# Antibody binding to an oxidoreductase from Candidatus Bathyarchaeota

The target was an oxidoreductase, or possibly one domain of it, from unclassified Candidatus Bathyarchaeota.

Target sequence: MAMTLDLSGLVCPVPLVRSRKAMENMEPGDVLEIIVDSEDSRVNILMAAKELSLEIKRATRDAEGRWHIIVRKG

Starting antibody Fv, with heavy chain (HC) and light chain (LC) each numbered sequentially: VH: EVQLLESGGGLVQPGGSLRLSCAASGFSLSNIPINWVRQAPGKGLEWVSSIQLVGGKTYYADSVKGRFTISRDNSKNTLYLQMNSLRAEDTAVYYCAGFDSRLFMYVWGQGTTVTVSS VL: DIQMTQSPSSLSASVGDRVTITCRSSQRISEGLNWYQQKPGKAPKLLIFVADNLNSGVPSRFRGSGSETDFTLTISGLQPEDSATYYCQQIRRHRRTFGGGTKVEIK

Computed backbone of the complex, before any changes:
């Protein structure tokens, strides 16, 4: 199941708290895309994904300067 | 033990300056965004200033902009608030607070008292 | 700045009661709202962060709910130690404004 969580415009810690909840609820095979526009949020979300043993498929910026973090649960 | 400890408060004349410190122990300030919040006697809580985790961008309440400067010394694991041109209305207890993403918790200090009086 | 309006400004209730405090923001803030408890002469204590997340060590009788502009702190089964002033704070923007507070007293 693929899902997108757009958290752009929000400031720390709101994106981390919301994205961590979504990541904790993932089932095997799920793919989650998280969109943020702050470095604070990117750093925190990537760290949380690693702590939850999720595969980080991508962490790239789009043309509008927002980070797209894509994680998968194996 | 995770702790924030404010210091540097005291009695100062109007127009004077004071520097507050907020020392972290049990965790690193280099990886958390952190804030100053104050409370005047008998009044509610007022946000004063913030510094971001990455890049160190700073933000100030309109009531203190241009007079207060927030800064962080990662080598000393300490946050500072330089307060210039102090006024009576700056009289308050000053707290530092932040969210630690590794511990997934808010850390809040005990406060330090600033009194601006003739 | 985003203005936060708390209601009521004060209330009096009995031990065991269900108490509800509301906080309304002047702009939509998603779920960016914290709740604090403060007893006289003490530092504020975080209860709820990001609308509905219970902070570590806080009794489960405290519950946060709401989003966007209307938020509620509920205390189910009020205890004597819950006599305090409660504040909401928006954390949607870097300029993190507080509500005016709600004083809760035990009858």
């Amino acid at each position: 199941m693929a899902m997108t969580l757009d958290l752009s415009g929000l400031v720390c810690p709101v994106p981390l708290v919301r994205s961590r909840k979504a990541m904790e609820n993932m089932e095997p095979g799920d793919v989650l895309e998280i969109i943020v526009d702050s470095e604070d949020s990117r750093v925190n979300i990537l760290m949380a994904a690693k702590e939850l043993s999720l595969e980080i498929k991508r962490a790239t910026r789009d043309a509008e300067g927002r980070w797209h973090i894509i994680v998968r649960k194996g | 033990e995770v702790q924030l400890l404010e210091s540097g408060g005291g009695l100062v004349q109007p127009g004077g300056s004071l520097r507050l410190s907020c020392a972290a122990s049990g965790f690193s300030l280099s990886n958390i965004p952190i804030n100053w919040v104050r409370q005047a006697p008998g009044k509610g809580l007022e946000w004063v200033s913030s510094i971001q985790l990455v890049g160190g961008k700073t933000y100030y309440a309109d009531s203190v902009k241009g007079r207060f400067t927030i800064s962080r010394d990662n080598s000393k694991n300490t946050l500072y608030l330089q307060m210039n041109s102090l006024r009576a209305e700056d009289t308050a207890v000053y707290y530092c607070a932040g969210f630690d993403s590794r511990l997934f918790m808010y850390v809040w200090g005990q406060g330090t008292t600033v009194t601006v009086s003739s | 700045d985003i203005q936060m309006t708390q209601s009521p400004s004060s209330l009096s209730a009995s031990v065991g009661d269900r108490v509800t405090i509301t906080c309304r923001s002047s702009q939509r803030i998603s779920e960016g709202l914290n709740w604090y408890q403060q007893k006289p002469g003490k530092a504020p204590k975080l209860l709820i962060f990001v609308a509905d997340n219970l902070n570590s060590g806080v009794p489960s009788r405290f519950r946060g709910s709401g989003s966007e502009t209307d938020f509620t702190l509920t205390i189910s089964g009020l205890q004597p130690e819950d006599s305090a002033t409660y504040y909401c704070q928006q954390i949607r923007r870097h300029r993190r404004t507080f509500g005016g507070g709600t004083k809760v007293e035990i009858k």

All structures and outcomes below came from a structural model and remain plausible but untested predictions.

## 1. LC S30K

The LC S30K mutant was predicted to bind about as well as the starting design, which remained the parent. In CDR-L1, the serine had formed a hydrogen bond with target R18, whereas the lysine lay against target L10. The new nonpolar contact may have offset the lost bond.

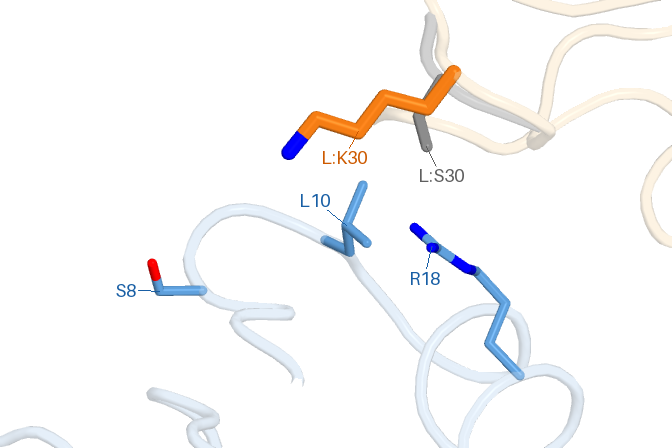
LC S30K is shown with target S8, L10 and R18, with the old side chain in gray, the new one in orange and the target residues in blue. Each close-up shows one of several predicted models, with close polar atoms joined by dashes; the text goes by what most predictions agree on, which may be fewer bonds.

## 2. HC L53A

HC L53A left predicted binding essentially unchanged and was not retained. This CDR-H2 leucine had rested against target D40 and hydrogen-bonded to it through the backbone. Alanine gave up the packing but kept the bond, which suggested that the leucine side chain had contributed little.

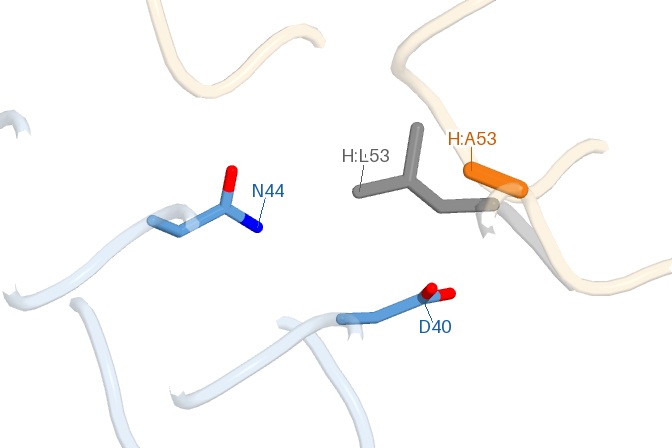
HC L53A is shown with target D40 and N44.

## 3. HC F99R

With HC F99R, the antibody was predicted to bind far more weakly, and the change was discarded. The CDR-H3 phenylalanine had lain against target P13, but with arginine the model could not place the antibody reliably. Proline rings pair well with aromatic faces, and a flexible, charged side chain was probably a poor substitute. Without a dependable structure, the cause remained uncertain.

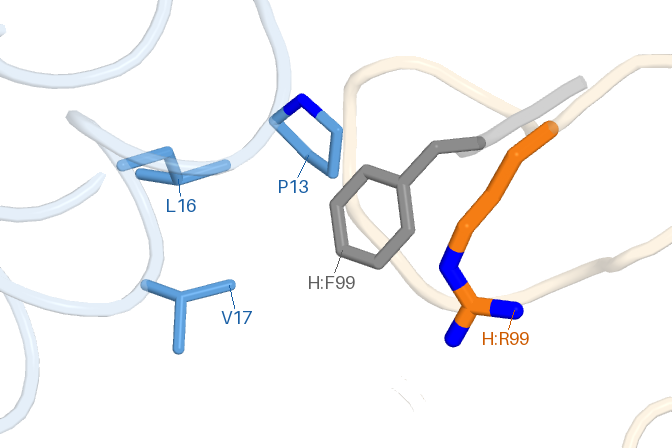
HC F99R is shown with target P13, L16 and V17.

## 4. HC F104Y

The HC F104Y mutant was predicted to bind more tightly and became the parent. Both the old and new CDR-H3 rings lay against L16, V17 and R20 on a target helix, so the contacts did not explain the gain. A hydroxyl group might suit the boundary between a hydrophobic patch and a charged arginine, although no new hydrogen bond appeared.

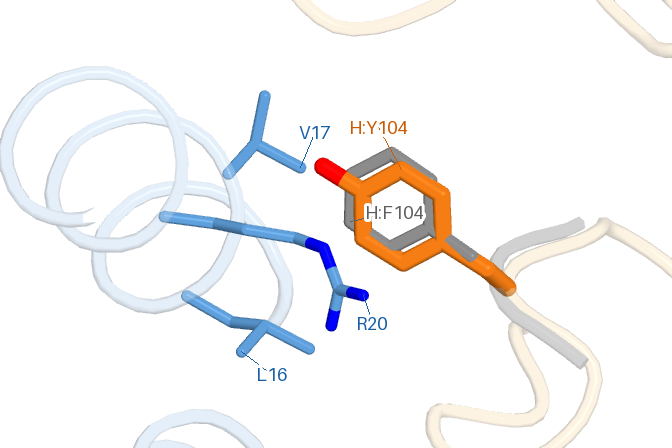
HC F104Y is shown with target L16, V17 and R20.

## 5. LC R92F

LC R92F was predicted to bind worse than the parent and was set aside. In CDR-L3, the arginine had touched target L10 and hydrogen-bonded to the backbone of target G9. Phenylalanine preserved only the L10 contact. The neighboring LC R93 took up a bond to G9, while LC S30 lost its bond to target R18. The edge of this target loop may favor a side chain that offers a polar tip as well as a nonpolar stem.

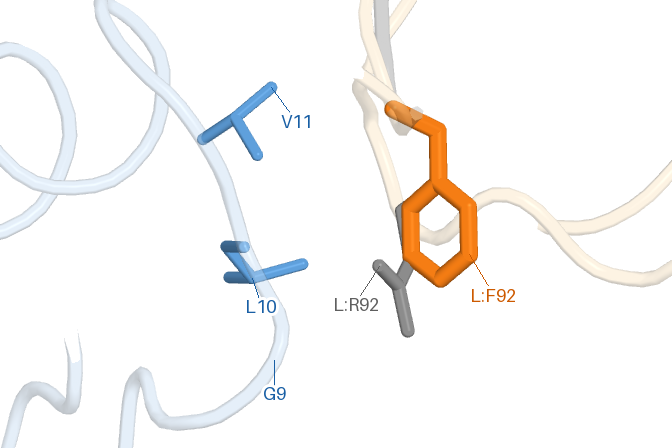
LC R92F is shown with target G9, L10 and V11.

## 6. HC L53M

Tighter binding was predicted for HC L53M, which was carried forward. Methionine kept both the backbone hydrogen bond and the packing with target D40, and it also reached target V43. Since alanine had been tolerated here, the benefit probably came from extending a flexible, unbranched side chain to a hydrophobic surface that leucine had not reached.

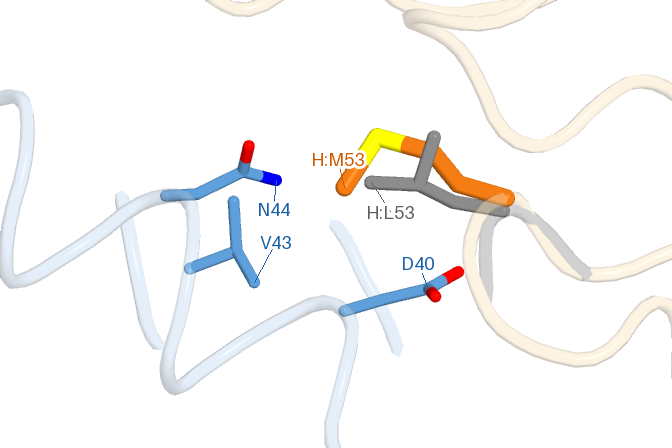
HC L53M is shown with target D40, V43 and N44.

## 7. HC S101W + HC Y106R + LC F49Y + LC V50T

The mutant combining HC S101W + HC Y106R + LC F49Y + LC V50T was predicted to bind much worse, and the parent was kept. In CDR-H3, HC S101 had hydrogen-bonded to target N44. Tryptophan lost that bond and spread across target L16, N44, M47, A48 and E51. HC Y106 had rested on target P13, whereas its arginine replacement found no stable partner. The two LC changes preserved their contacts, framework position 49 with target V17 and CDR-L2 position 50 with target V14 and V17, but made both side chains more polar.

Elsewhere, HC V54 gained packing with target D40 and V43. However, HC R102 came away from target M47, HC Y104 from target L16, and LC S30 from target R18. The bulky tryptophan may have displaced its neighbors, but the loss could not be assigned to any one change.

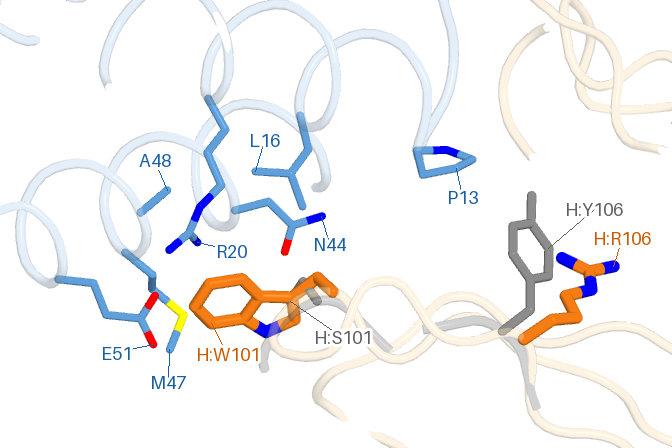
HC S101W + HC Y106R are shown with target P13, L16, R20, N44, M47, A48 and E51.

## 8. HC P33A + HC Q52E + HC V54I + HC S101V

HC P33A + HC Q52E + HC V54I + HC S101V was predicted to bind better, and this mutant became the parent. In CDR-H1, alanine maintained the contact that proline had made with target C12. HC Q52 in CDR-H2 had only grazed target S38 and D40, and glutamate likewise only grazed D40. At HC 54, isoleucine kept the contact with target E39 and the backbone bond to D40, and added packing against D40 and V43. HC V101 exchanged the serine's hydrogen bond to target N44 for a broader contact with L16, N44 and M47.

Meanwhile, HC M53 lost contact with target V43, HC Y106 with target P13, and LC S30 with target R18. Better hydrophobic coverage by HC I54 and HC V101 was a plausible source of the gain, although none of these changes was introduced alone.

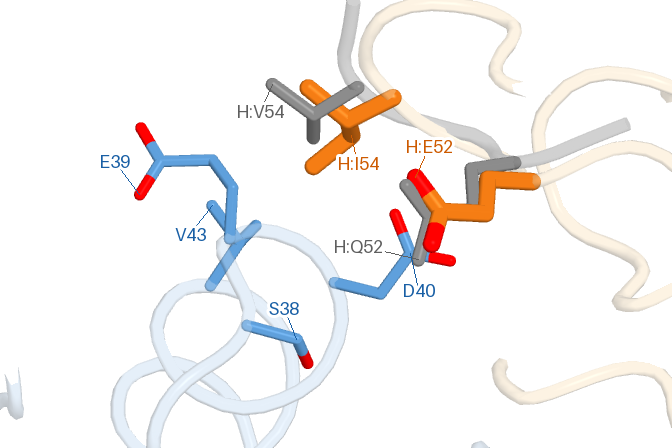
HC V54I + HC Q52E are shown with target S38, E39, D40 and V43.

## 9. HC R102L + LC N53D + LC R93S + LC H94F

Weaker binding was predicted for HC R102L + LC N53D + LC R93S + LC H94F, and the set was dropped. The CDR-H3 leucine settled against target M47, which the arginine had only brushed. LC D53 in CDR-L2 formed a salt bridge with target K21, where asparagine had made only marginal contact with V17 and K21. In CDR-L3, LC 93 stayed at the fringe of target V11 and LC 94 stayed against it.

LC I91 also gained contact with target P13, and LC R92 formed a main-chain hydrogen bond with target V11. These apparently favorable contacts did not account for the outcome, and no single change could be held responsible.

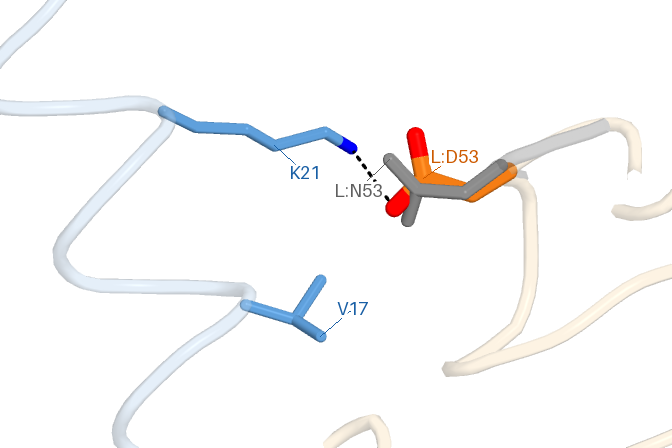
LC N53D is shown with target V17 and K21.

## 10. LC F49M + LC V50T + LC I91V + LC R96W

The LC F49M + LC V50T + LC I91V + LC R96W mutant was predicted to bind far more weakly and was not pursued. LC M49 still touched target V17, and LC T50 added target R18 to the valine's contacts with V14 and V17. In CDR-L3, the shorter side chain at LC 91 shifted from target V14 to V11. LC R96 had hydrogen-bonded to the backbone of target C12, whereas tryptophan made no lasting contact.

The salt bridge between LC D52 and target K21 also disappeared, and HC E52 approached the like-charged target D40, although HC Y106 regained target P13. The lost polar anchors offered a likely explanation, but the individual effects could not be separated.

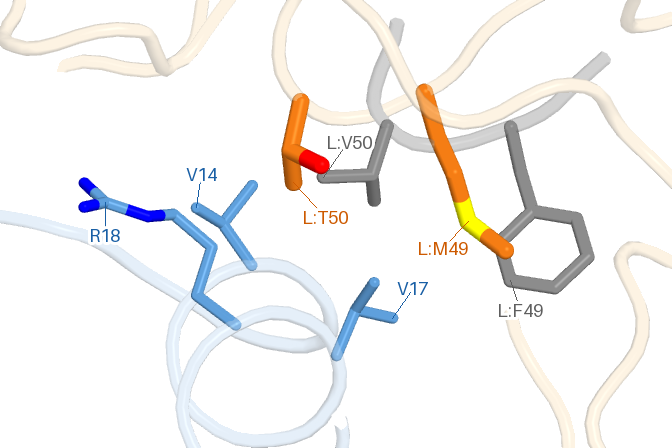
LC V50T + LC F49M are shown with target V14, V17 and R18.

## 11. HC F99L

HC F99L was predicted to bind worse, so phenylalanine was retained. Leucine still met target P13, but HC A33 lost its contact with the adjacent target C12. Together with the arginine mutant, this suggested that hydrophobicity alone was insufficient and that a broad, flat ring helped to seat the target loop.

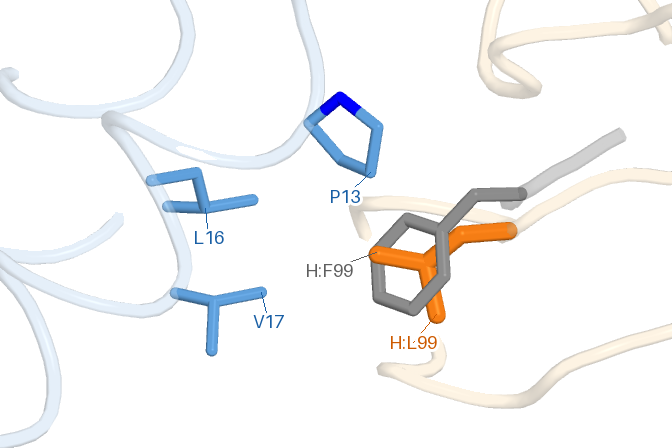
HC F99L is shown with target P13, L16 and V17.

## 12. LC V50Y

The antibody carrying LC V50Y was predicted to bind much more weakly, and the parent stood. Tyrosine kept the valine's contacts with target V14 and V17 and extended to R18, but LC D52 lost its salt bridge with target K21. The large ring may have shifted CDR-L2 against the helix. Threonine at this position had appeared only in combinations, so their poor outcomes could not establish its own effect.

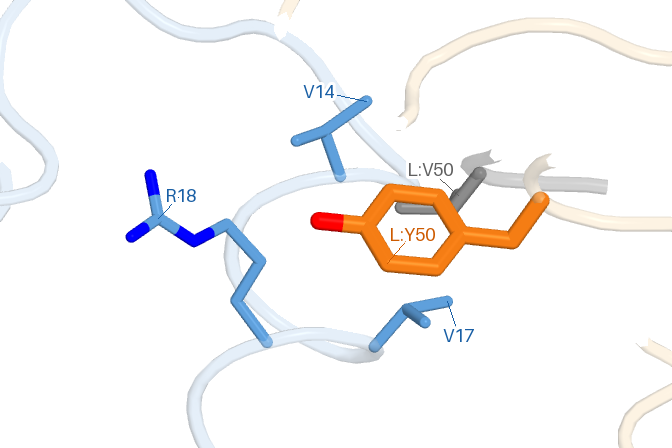
LC V50Y is shown with target V14, V17 and R18.

## 13. HC A33G

HC A33G was predicted to bind about as tightly as the parent, and alanine was kept. Glycine had no stable contact with the target, whereas alanine had touched C12. HC Y106 regained target P13, and HC E52 moved close to the like-charged target D40. Either the C12 contact was minor or these shifts balanced out.

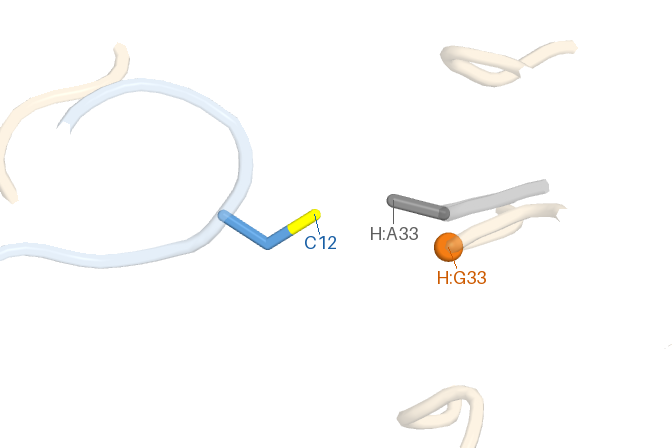
HC A33G is shown with target C12.

## 14. HC R102V

No appreciable difference in binding was predicted for HC R102V, which was not adopted. Both arginine and valine only skimmed target M47. In this parent the position seemed peripheral, with little need for either length or positive charge.

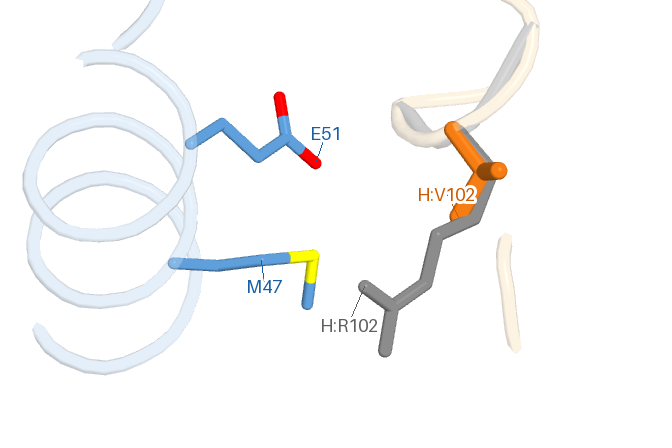
HC R102V is shown with target M47 and E51.

## 15. HC V101Q

The HC V101Q mutant was predicted to bind more weakly and was discarded. Glutamine still touched target N44 and M47 but lost L16. HC M53 regained target V43 and HC Y106 regained target P13, while HC E52 drew near the negative charge of target D40. A compact hydrophobic side chain appeared to suit this site better than a longer polar one, consistent with the earlier results for the combinations containing valine and tryptophan.

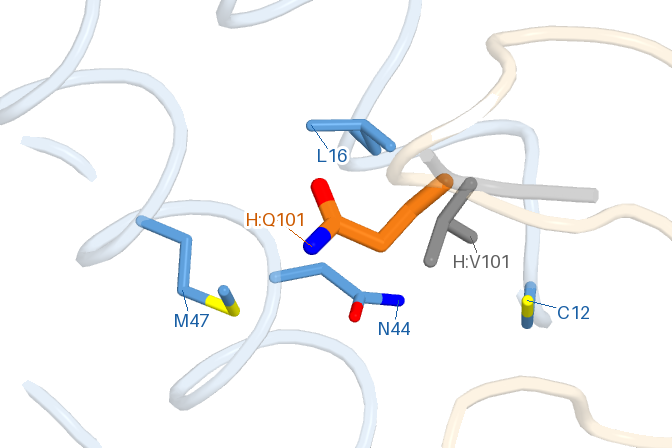
HC V101Q is shown with target C12, L16, N44 and M47.

## 16. LC H94Y

LC H94Y was predicted to bind neither better nor worse, and histidine was retained. Tyrosine preserved the contact with target V11 and added a hydrogen bond to target D40, while LC I91 gained contact with target P13. The new bond may merely have replaced interactions with water, leaving little net benefit.

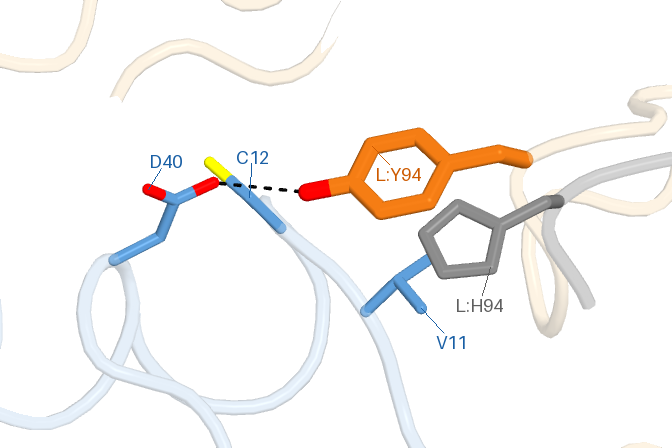
LC H94Y is shown with target V11, C12 and D40.

## The final design and the preferences of the target

The best design was mutant 8, which differed from the start by HC P33A + Q52E + L53M + V54I + S101V + F104Y and had an unchanged LC. It was predicted to bind far better than the starting antibody, with moderate confidence in the modelled interface.

Final sequence: VH: EVQLLESGGGLVQPGGSLRLSCAASGFSLSNIAINWVRQAPGKGLEWVSSIEMIGGKTYYADSVKGRFTISRDNSKNTLYLQMNSLRAEDTAVYYCAGFDVRLYMYVWGQGTTVTVSS VL: DIQMTQSPSSLSASVGDRVTITCRSSQRISEGLNWYQQKPGKAPKLLIFVADNLNSGVPSRFRGSGSETDFTLTISGLQPEDSATYYCQQIRRHRRTFGGGTKVEIK

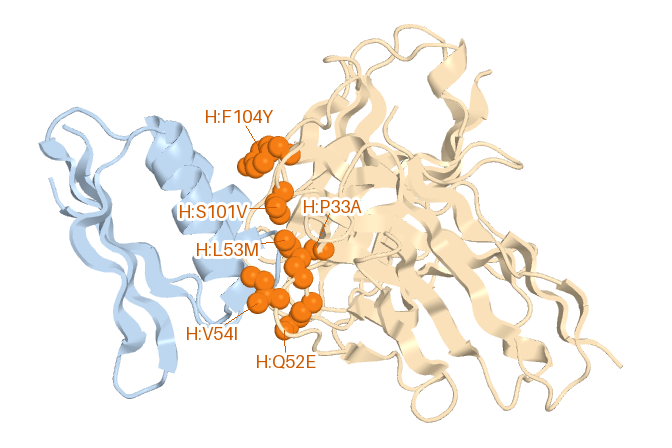
The final complex is shown with the target in pale blue, the binder in pale orange and the side chains that differ from the start as orange spheres.

The predictions favored well-fitted nonpolar contacts across the target's G9–P13 loop and two helices. In CDR-H3, they favored phenylalanine at HC 99 against target P13, a compact hydrophobic residue at HC 101 against target L16, N44 and M47, and tyrosine at HC 104 beside target L16 and R20. At HC 53 and 54, the preferred designs paired backbone bonds to target D40 with a hydrophobic side chain long enough to reach target V43.

On the LC, the predictions favored a small residue such as valine at 50, against target V14 and V17, and arginine at 92, beside target G9 and L10. The best design also kept the salt bridges from LC E31 to target R18 and from LC D52 to target K21, and the bond from LC R96 to the target C12 backbone, although none was tested by a single change at that position. HC 33, HC 102, LC 30 and LC 94 tolerated the single changes tried.

The predictions argued against replacing the ring at HC 99, adding bulk at LC 50, placing a long polar side chain at HC 101, or disturbing the salt bridge to target K21. Additional contacts alone were not a reliable sign of tighter predicted binding.